A tryptophan on a loop, flanked by aspartates and a glutamate, was the most distinctive residue of the binding site on this target, a bacterial Rieske 2Fe-2S domain-containing protein. The binder was a helical minibinder of 90 residues. All structures and binding effects described here were computed, and none has been checked by experiment.

Target sequence: MAYRRVCSMDDLWQGEMDLFEVEGRKILLLHTSKGEIRACDPRCPHQEFQLIDGDFDGETLICSAHHWEFDVASGASVNPTGDALKVFSVKIEGDDIQVNMEDLKH

Starting binder sequence: MRRVIELYERLVRLYENGEIGEEFFETVDELLEELRKEMSRRGKGKHFFRLERAVNKHVELFRQVTAPEMKRRVAKAIVMKFQYTINNLQ

In the starting model, the binder's third helix ran along an acidic stretch of the target that included D10, D11, E16 and D18, and continued toward target residues I52 to D57. Side chains from the binder's second, third and fourth helices surrounded the tryptophan, W13. Each variant was made from the working design, the best one found up to that point, and compared with it. All substitutions were in the binder.

Predicted binding after K44->E, K46->S and H47->M deteriorated sharply. In the third helix, K44 had formed a salt bridge with target D10 and rested against W13, while K46 had paired with D11. H47 had lain against D11, W13 and E16, hydrogen bonding to E16 and the D10 backbone. The variant could not be placed reliably on the target. Trading positive charges for a negative one beside acidic residues plausibly hurt, but the three effects could not be separated.

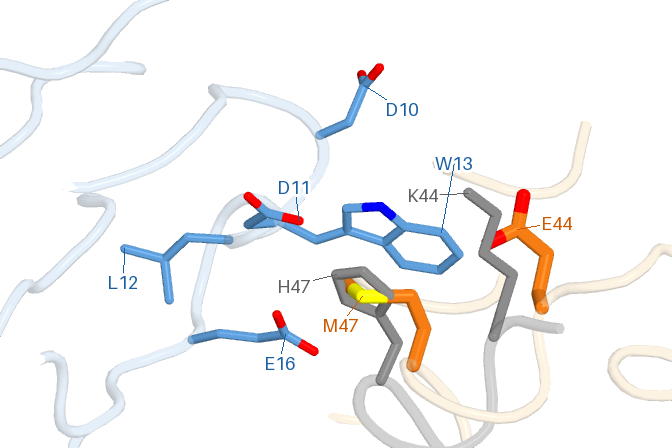
H47->M and K44->E are shown with target D10, D11, W13 and E16, with old side chains in gray, new ones in orange and target residues in blue. These views use one predicted model apiece and draw its polar contacts as dashes; the description keeps to bonds found in a majority of the models.

With K44->W, H47->I and T85->I, binding was expected to fall far below that of the working design. Binder T85, in the fourth helix, had only grazed target W13. The new side chains were all hydrophobic, and those at 44 and 47 could not reproduce the salt bridge to target D10 or the side-chain hydrogen bond to E16. Again no dependable arrangement of the complex emerged, so the extra nonpolar surface apparently did not compensate.

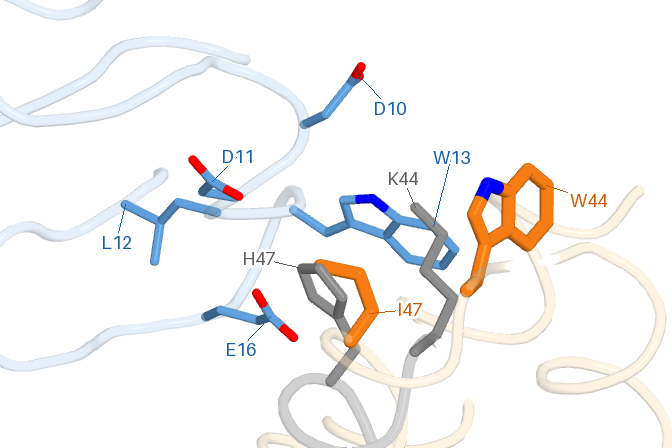
H47->I and K44->W are shown with target D10, D11, L12, W13 and E16.

According to the model, N88->W likely diminished binding. Binder N88, in the fourth helix, had rested against target W13, and the tryptophan did the same without finding another partner. Its larger ring may have fitted less comfortably there, although the contacts did not reveal a cause.

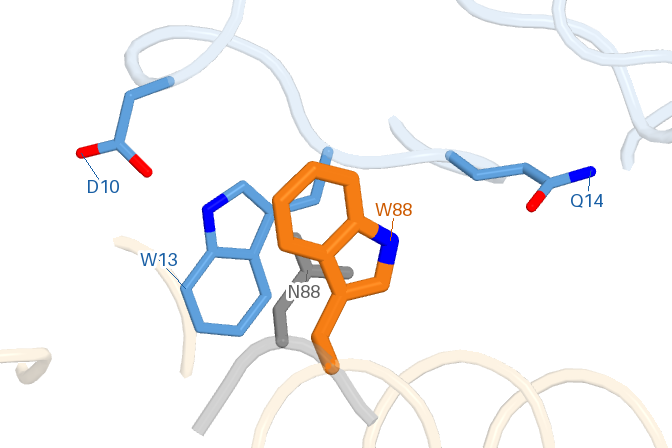
N88->W is shown with target D10, W13 and Q14.

The variant with H47->R, R53->K and Y84->L was expected to bind much more weakly than the working design. Binder R53, in the third helix, had leaned on target I52, and Y84, in the fourth, on Q14. Arginine at 47 might have seemed a good match for the acidic surroundings, but the model found no trustworthy placement for this binder, and the loss could not be assigned to one substitution.

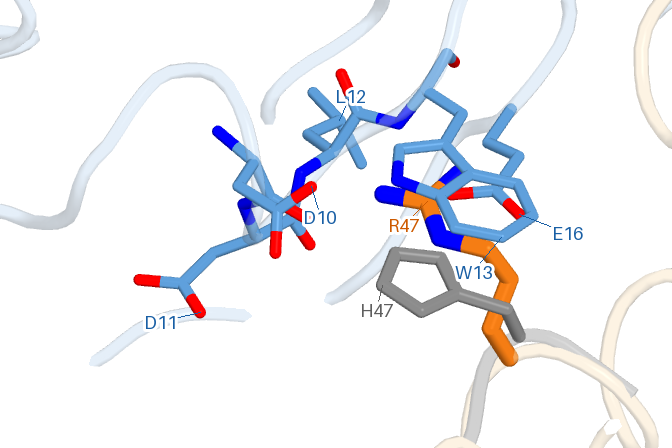
H47->R is shown with target D10, D11, W13 and E16, with the variant superimposed on the earlier design's pose.

When K46->L, R50->S and Y84->F were made, the binder was predicted to bind worse. Binder R50, in the third helix, had formed salt bridges with target E16 and D18 and a hydrogen bond to the D11 backbone, whereas the short serine only brushed E16. L46 gave up the salt bridge to D11 and made no lasting contact. F84 stayed against Q14 and also reached S33, but binder K57 lost its hydrogen bond to the target's D53 backbone. The missing charge pairs were the likeliest explanation.

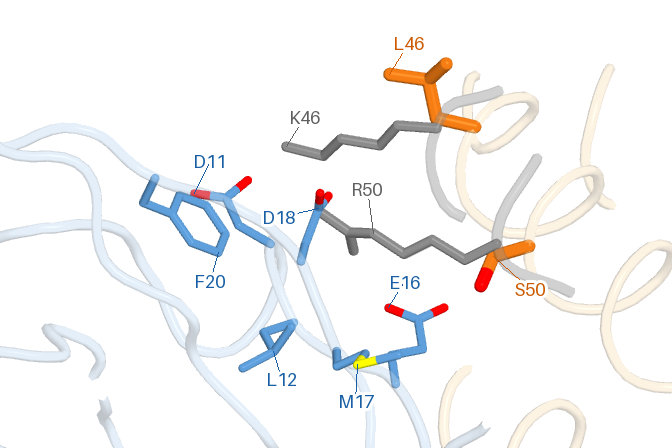
R50->S and K46->L are shown with target D11, E16, M17 and D18.

Computed binding after H47->W alone dropped steeply. Tryptophan retained an aromatic ring and a hydrogen-bond donor, yet the complex no longer took on a well-defined arrangement. The fused rings were perhaps too large for the space histidine had occupied among target D11, W13 and E16.

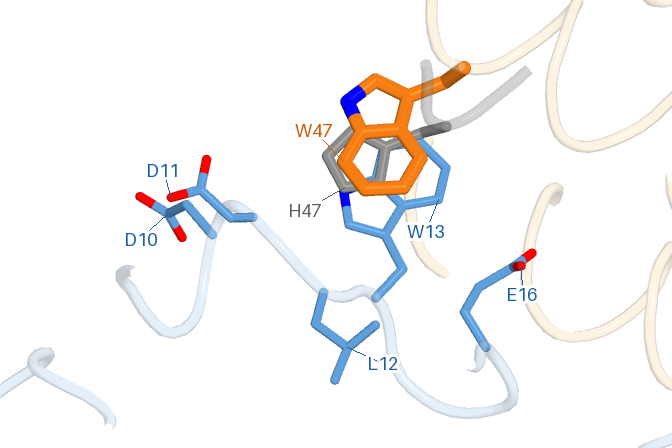
H47->W is shown with target D10, D11, L12, W13 and E16.

For the H47->L variant, binding was expected to decrease greatly relative to the working design. Leucine is much closer to histidine in size, but its side chain cannot hydrogen bond to target E16 or the D10 backbone. The binder's position was again unresolved, which suggested that filling the space was not enough without suitably placed polar atoms.

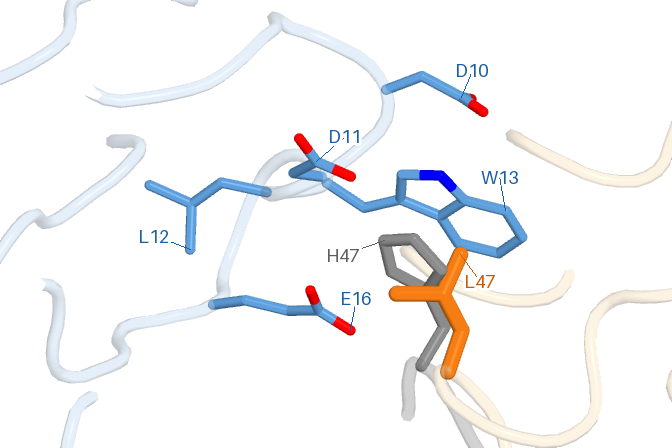
H47->L is shown with target D10, D11, L12, W13 and E16.

The model indicated that H58->F likely enhanced binding. Binder H58, farther along the third helix, had made only glancing contact with target D55 and D57. Phenylalanine settled against D55, F56 and D57, and binder R73, in the fourth helix, gained a salt bridge with target E69. A slightly larger, less polar ring seemed to cover this loop better, despite the aspartates in it. This variant became the working design.

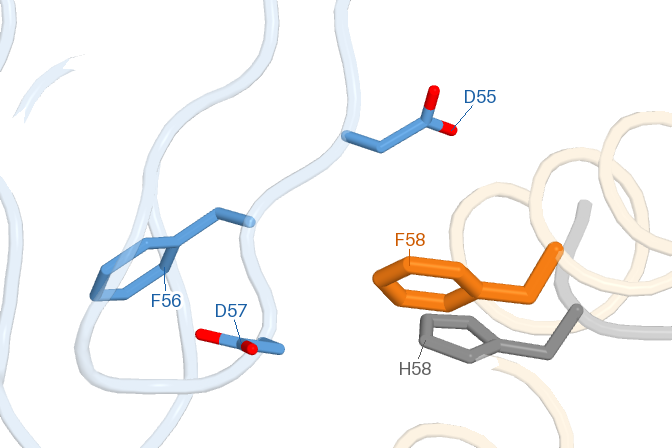
H58->F is shown with target D55, F56 and D57.

The K57->L variant was expected to bind about as tightly as the working design. Binder K57 had lain against target D53 and hydrogen bonded to its backbone, while leucine only skimmed the stretch from I52 to D55. That hydrogen bond apparently contributed little overall. With nothing gained, the working design kept K57.

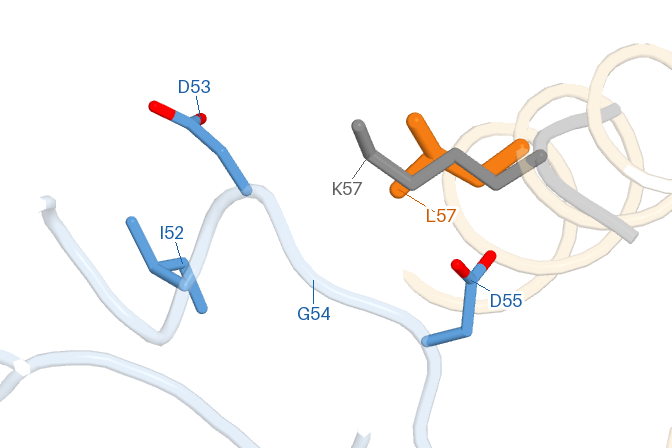
K57->L is shown with target I52, D53, G54 and D55.

With F58->I in place, the binder was predicted to bind far worse. Isoleucine kept only a faint contact with target D55, losing F56 and D57, and the salt bridge from binder R73 to target E69 disappeared. Hydrophobicity alone therefore seemed insufficient at 58, where a short, branched side chain probably lacked the reach and flat face of the phenyl ring.

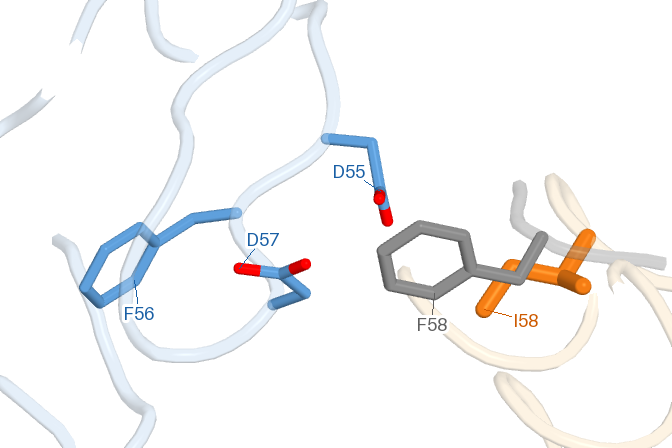
F58->I is shown with target D55, F56 and D57.

Modelled binding after H47->N, R50->Y and T85->W declined severely. In the working design, binder H47 now also hydrogen bonded to target W13. Asparagine can mimic some of histidine's hydrogen bonds, but it came with a tyrosine unable to replace the salt bridges from R50 to target E16 and D18, and with added bulk at 85, near W13. No reliable complex was obtained, and any of the three could have contributed.

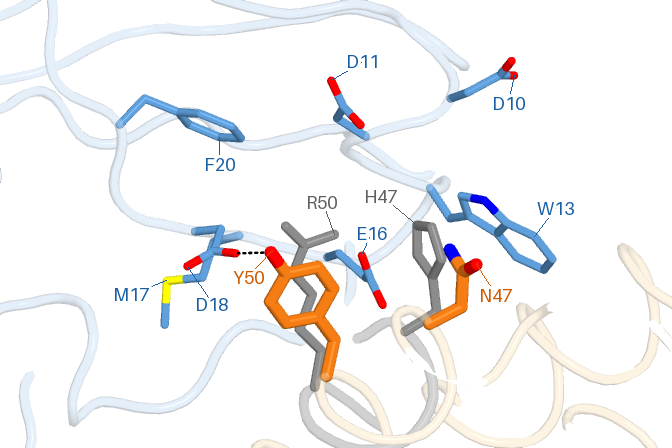
R50->Y and H47->N are shown with target D10, D11, W13, E16 and D18.

Once H47->Y was introduced, binding was expected to sink well below that of the working design, by a large margin. Tyrosine offered both a ring and a polar group, but its hydroxyl lies farther from the backbone than histidine's nitrogens do. The model could not settle on a placement. Together with leucine and tryptophan, this suggested that the niche between target D10, W13 and E16 required histidine's particular combination of size and hydrogen-bond geometry.

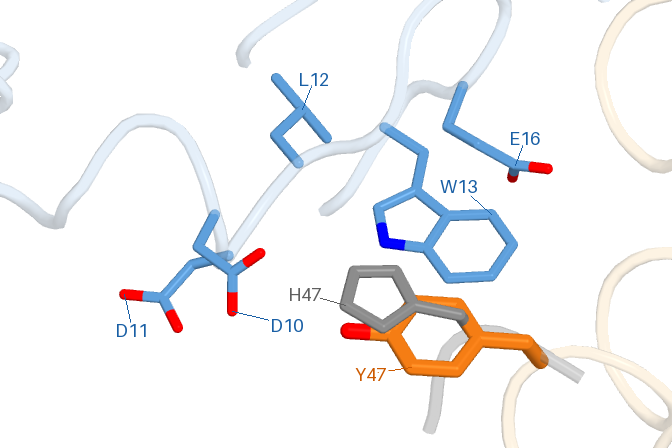
H47->Y is shown with target D10, D11, L12, W13 and E16.

In the model, R50->E likely weakened binding. The arginine's salt bridges to target E16 and D18 gave way to a negative charge close to D18, and binder H47 lost its close packing with E16. Binder K46 took over part of the arginine's role, pairing with D18 and hydrogen bonding to the D11 backbone. That rearrangement may have softened the cost of the repulsion, but it did not cancel it.

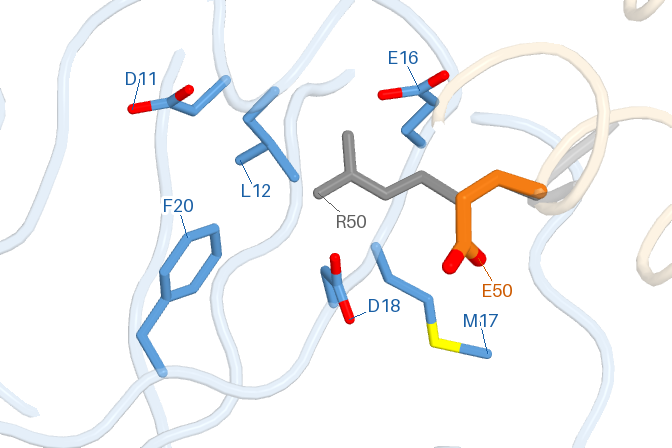
R50->E is shown with target D11, E16, M17 and D18.

The variant carrying K44->H, H47->R and L89->M was expected to bind far less tightly than the working design. Binder H44 and M89, the latter in the fourth helix, stayed against target W13, but position 44 lost its salt bridge to D10. R47 kept the hydrogen bond to the D10 backbone and formed a salt bridge with E16, while losing the packing with D11 and the hydrogen bond to W13.

The neighbors changed too. Binder M39, in the second helix, left target W13, and R50 lost its hydrogen bond to the D11 backbone and its packing with E16, although K57 gained a hydrogen bond to the G54 backbone. The long arginine may have disturbed this cluster, but it was never tested alone.

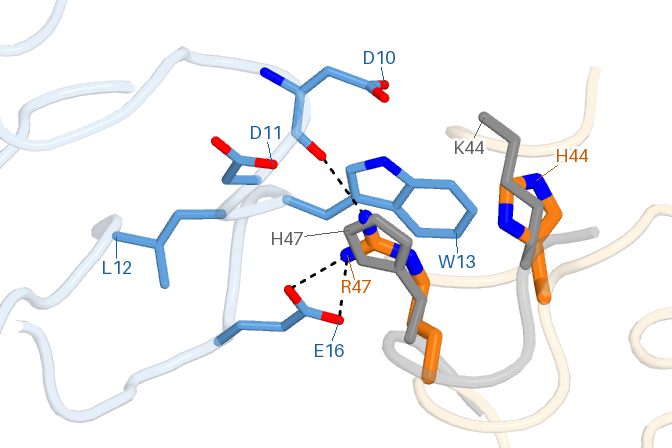
H47->R and K44->H are shown with target D10, D11, L12, W13 and E16.

When F58->W, K81->Q and N88->Q were made, the binder was predicted to bind better. W58 kept the contacts with target D55, F56 and D57 and extended to I62. In the fourth helix, Q81 preserved the hydrogen bond to the target's F56 backbone but not the one to G15, and Q88 remained against W13. Binder Y84 gained a hydrogen bond to the target's D57 backbone and contact with G58. The broader ring at 58 fitted the earlier trend, though its share could not be separated from that of the glutamines. All three were carried into the working design.

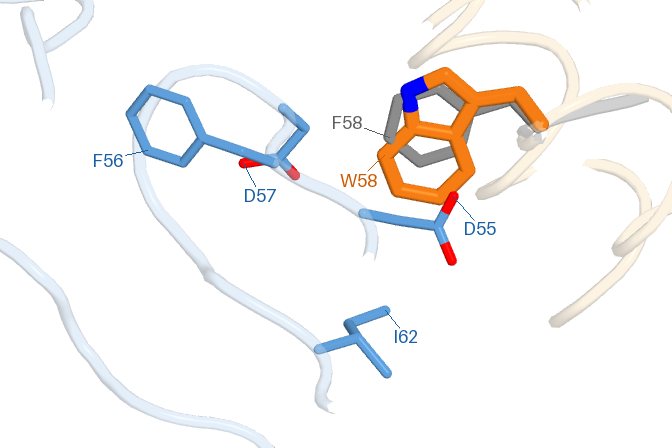
F58->W is shown with target D55, F56, D57 and I62.

Predicted binding after F49->E remained comparable. Although position 49 lay in the third helix, neither side chain made persistent contact with the target, which probably explained why a negative charge was tolerated. Binder K46 lost its salt bridge to target D11 without an evident net cost. The substitution was not kept.

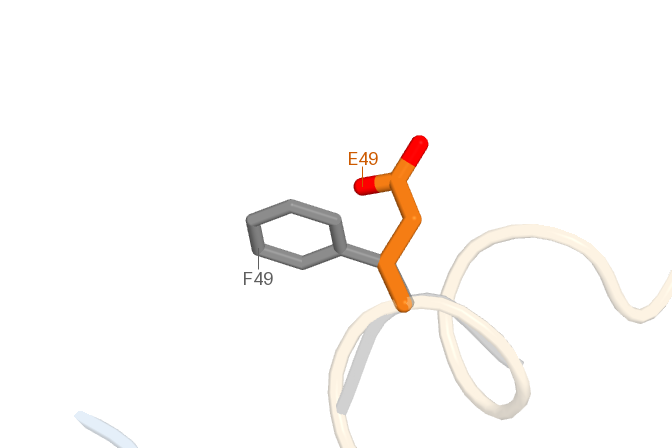
F49->E is shown, with no target residue near enough to be drawn.

The best design overall differed from the start by H58->W, K81->Q and N88->Q. It was predicted to bind far better than the starting binder, and its interface was modelled with confidence.

Final binder sequence: MRRVIELYERLVRLYENGEIGEEFFETVDELLEELRKEMSRRGKGKHFFRLERAVNKWVELFRQVTAPEMKRRVAKAIVMQFQYTINQLQ

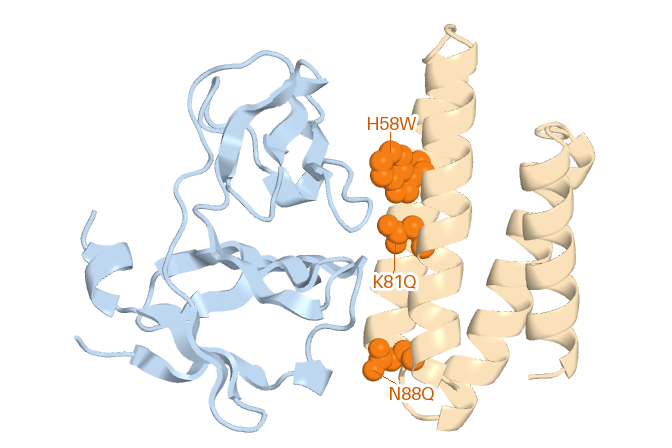
The whole final complex is shown with the target in pale blue, the binder in pale orange and the side chains that differ from the start as orange spheres.

The predictions favored a binder that kept histidine at 47, among target D10, D11, W13 and E16, since every variant that replaced it fared far worse. They favored arginine at 50, facing target E16 and D18, and a large aromatic side chain at 58, lying across D55 to D57. Positive charges at binder positions 44, 46, 53 and 73 complemented the target's D10, D11, D18 and E69 in the final model, although their individual worth was not established. Binder M39, K44, Q88 and L89 helped enclose target W13, while Q81 and Y84 hydrogen bonded to the target backbone at F56 and D57. Positions 49 and 57 tolerated the changes tried. The predictions argued against replacing H47, placing a negative charge at 50, using a branched aliphatic residue such as isoleucine at 58, or adding tryptophan at 88.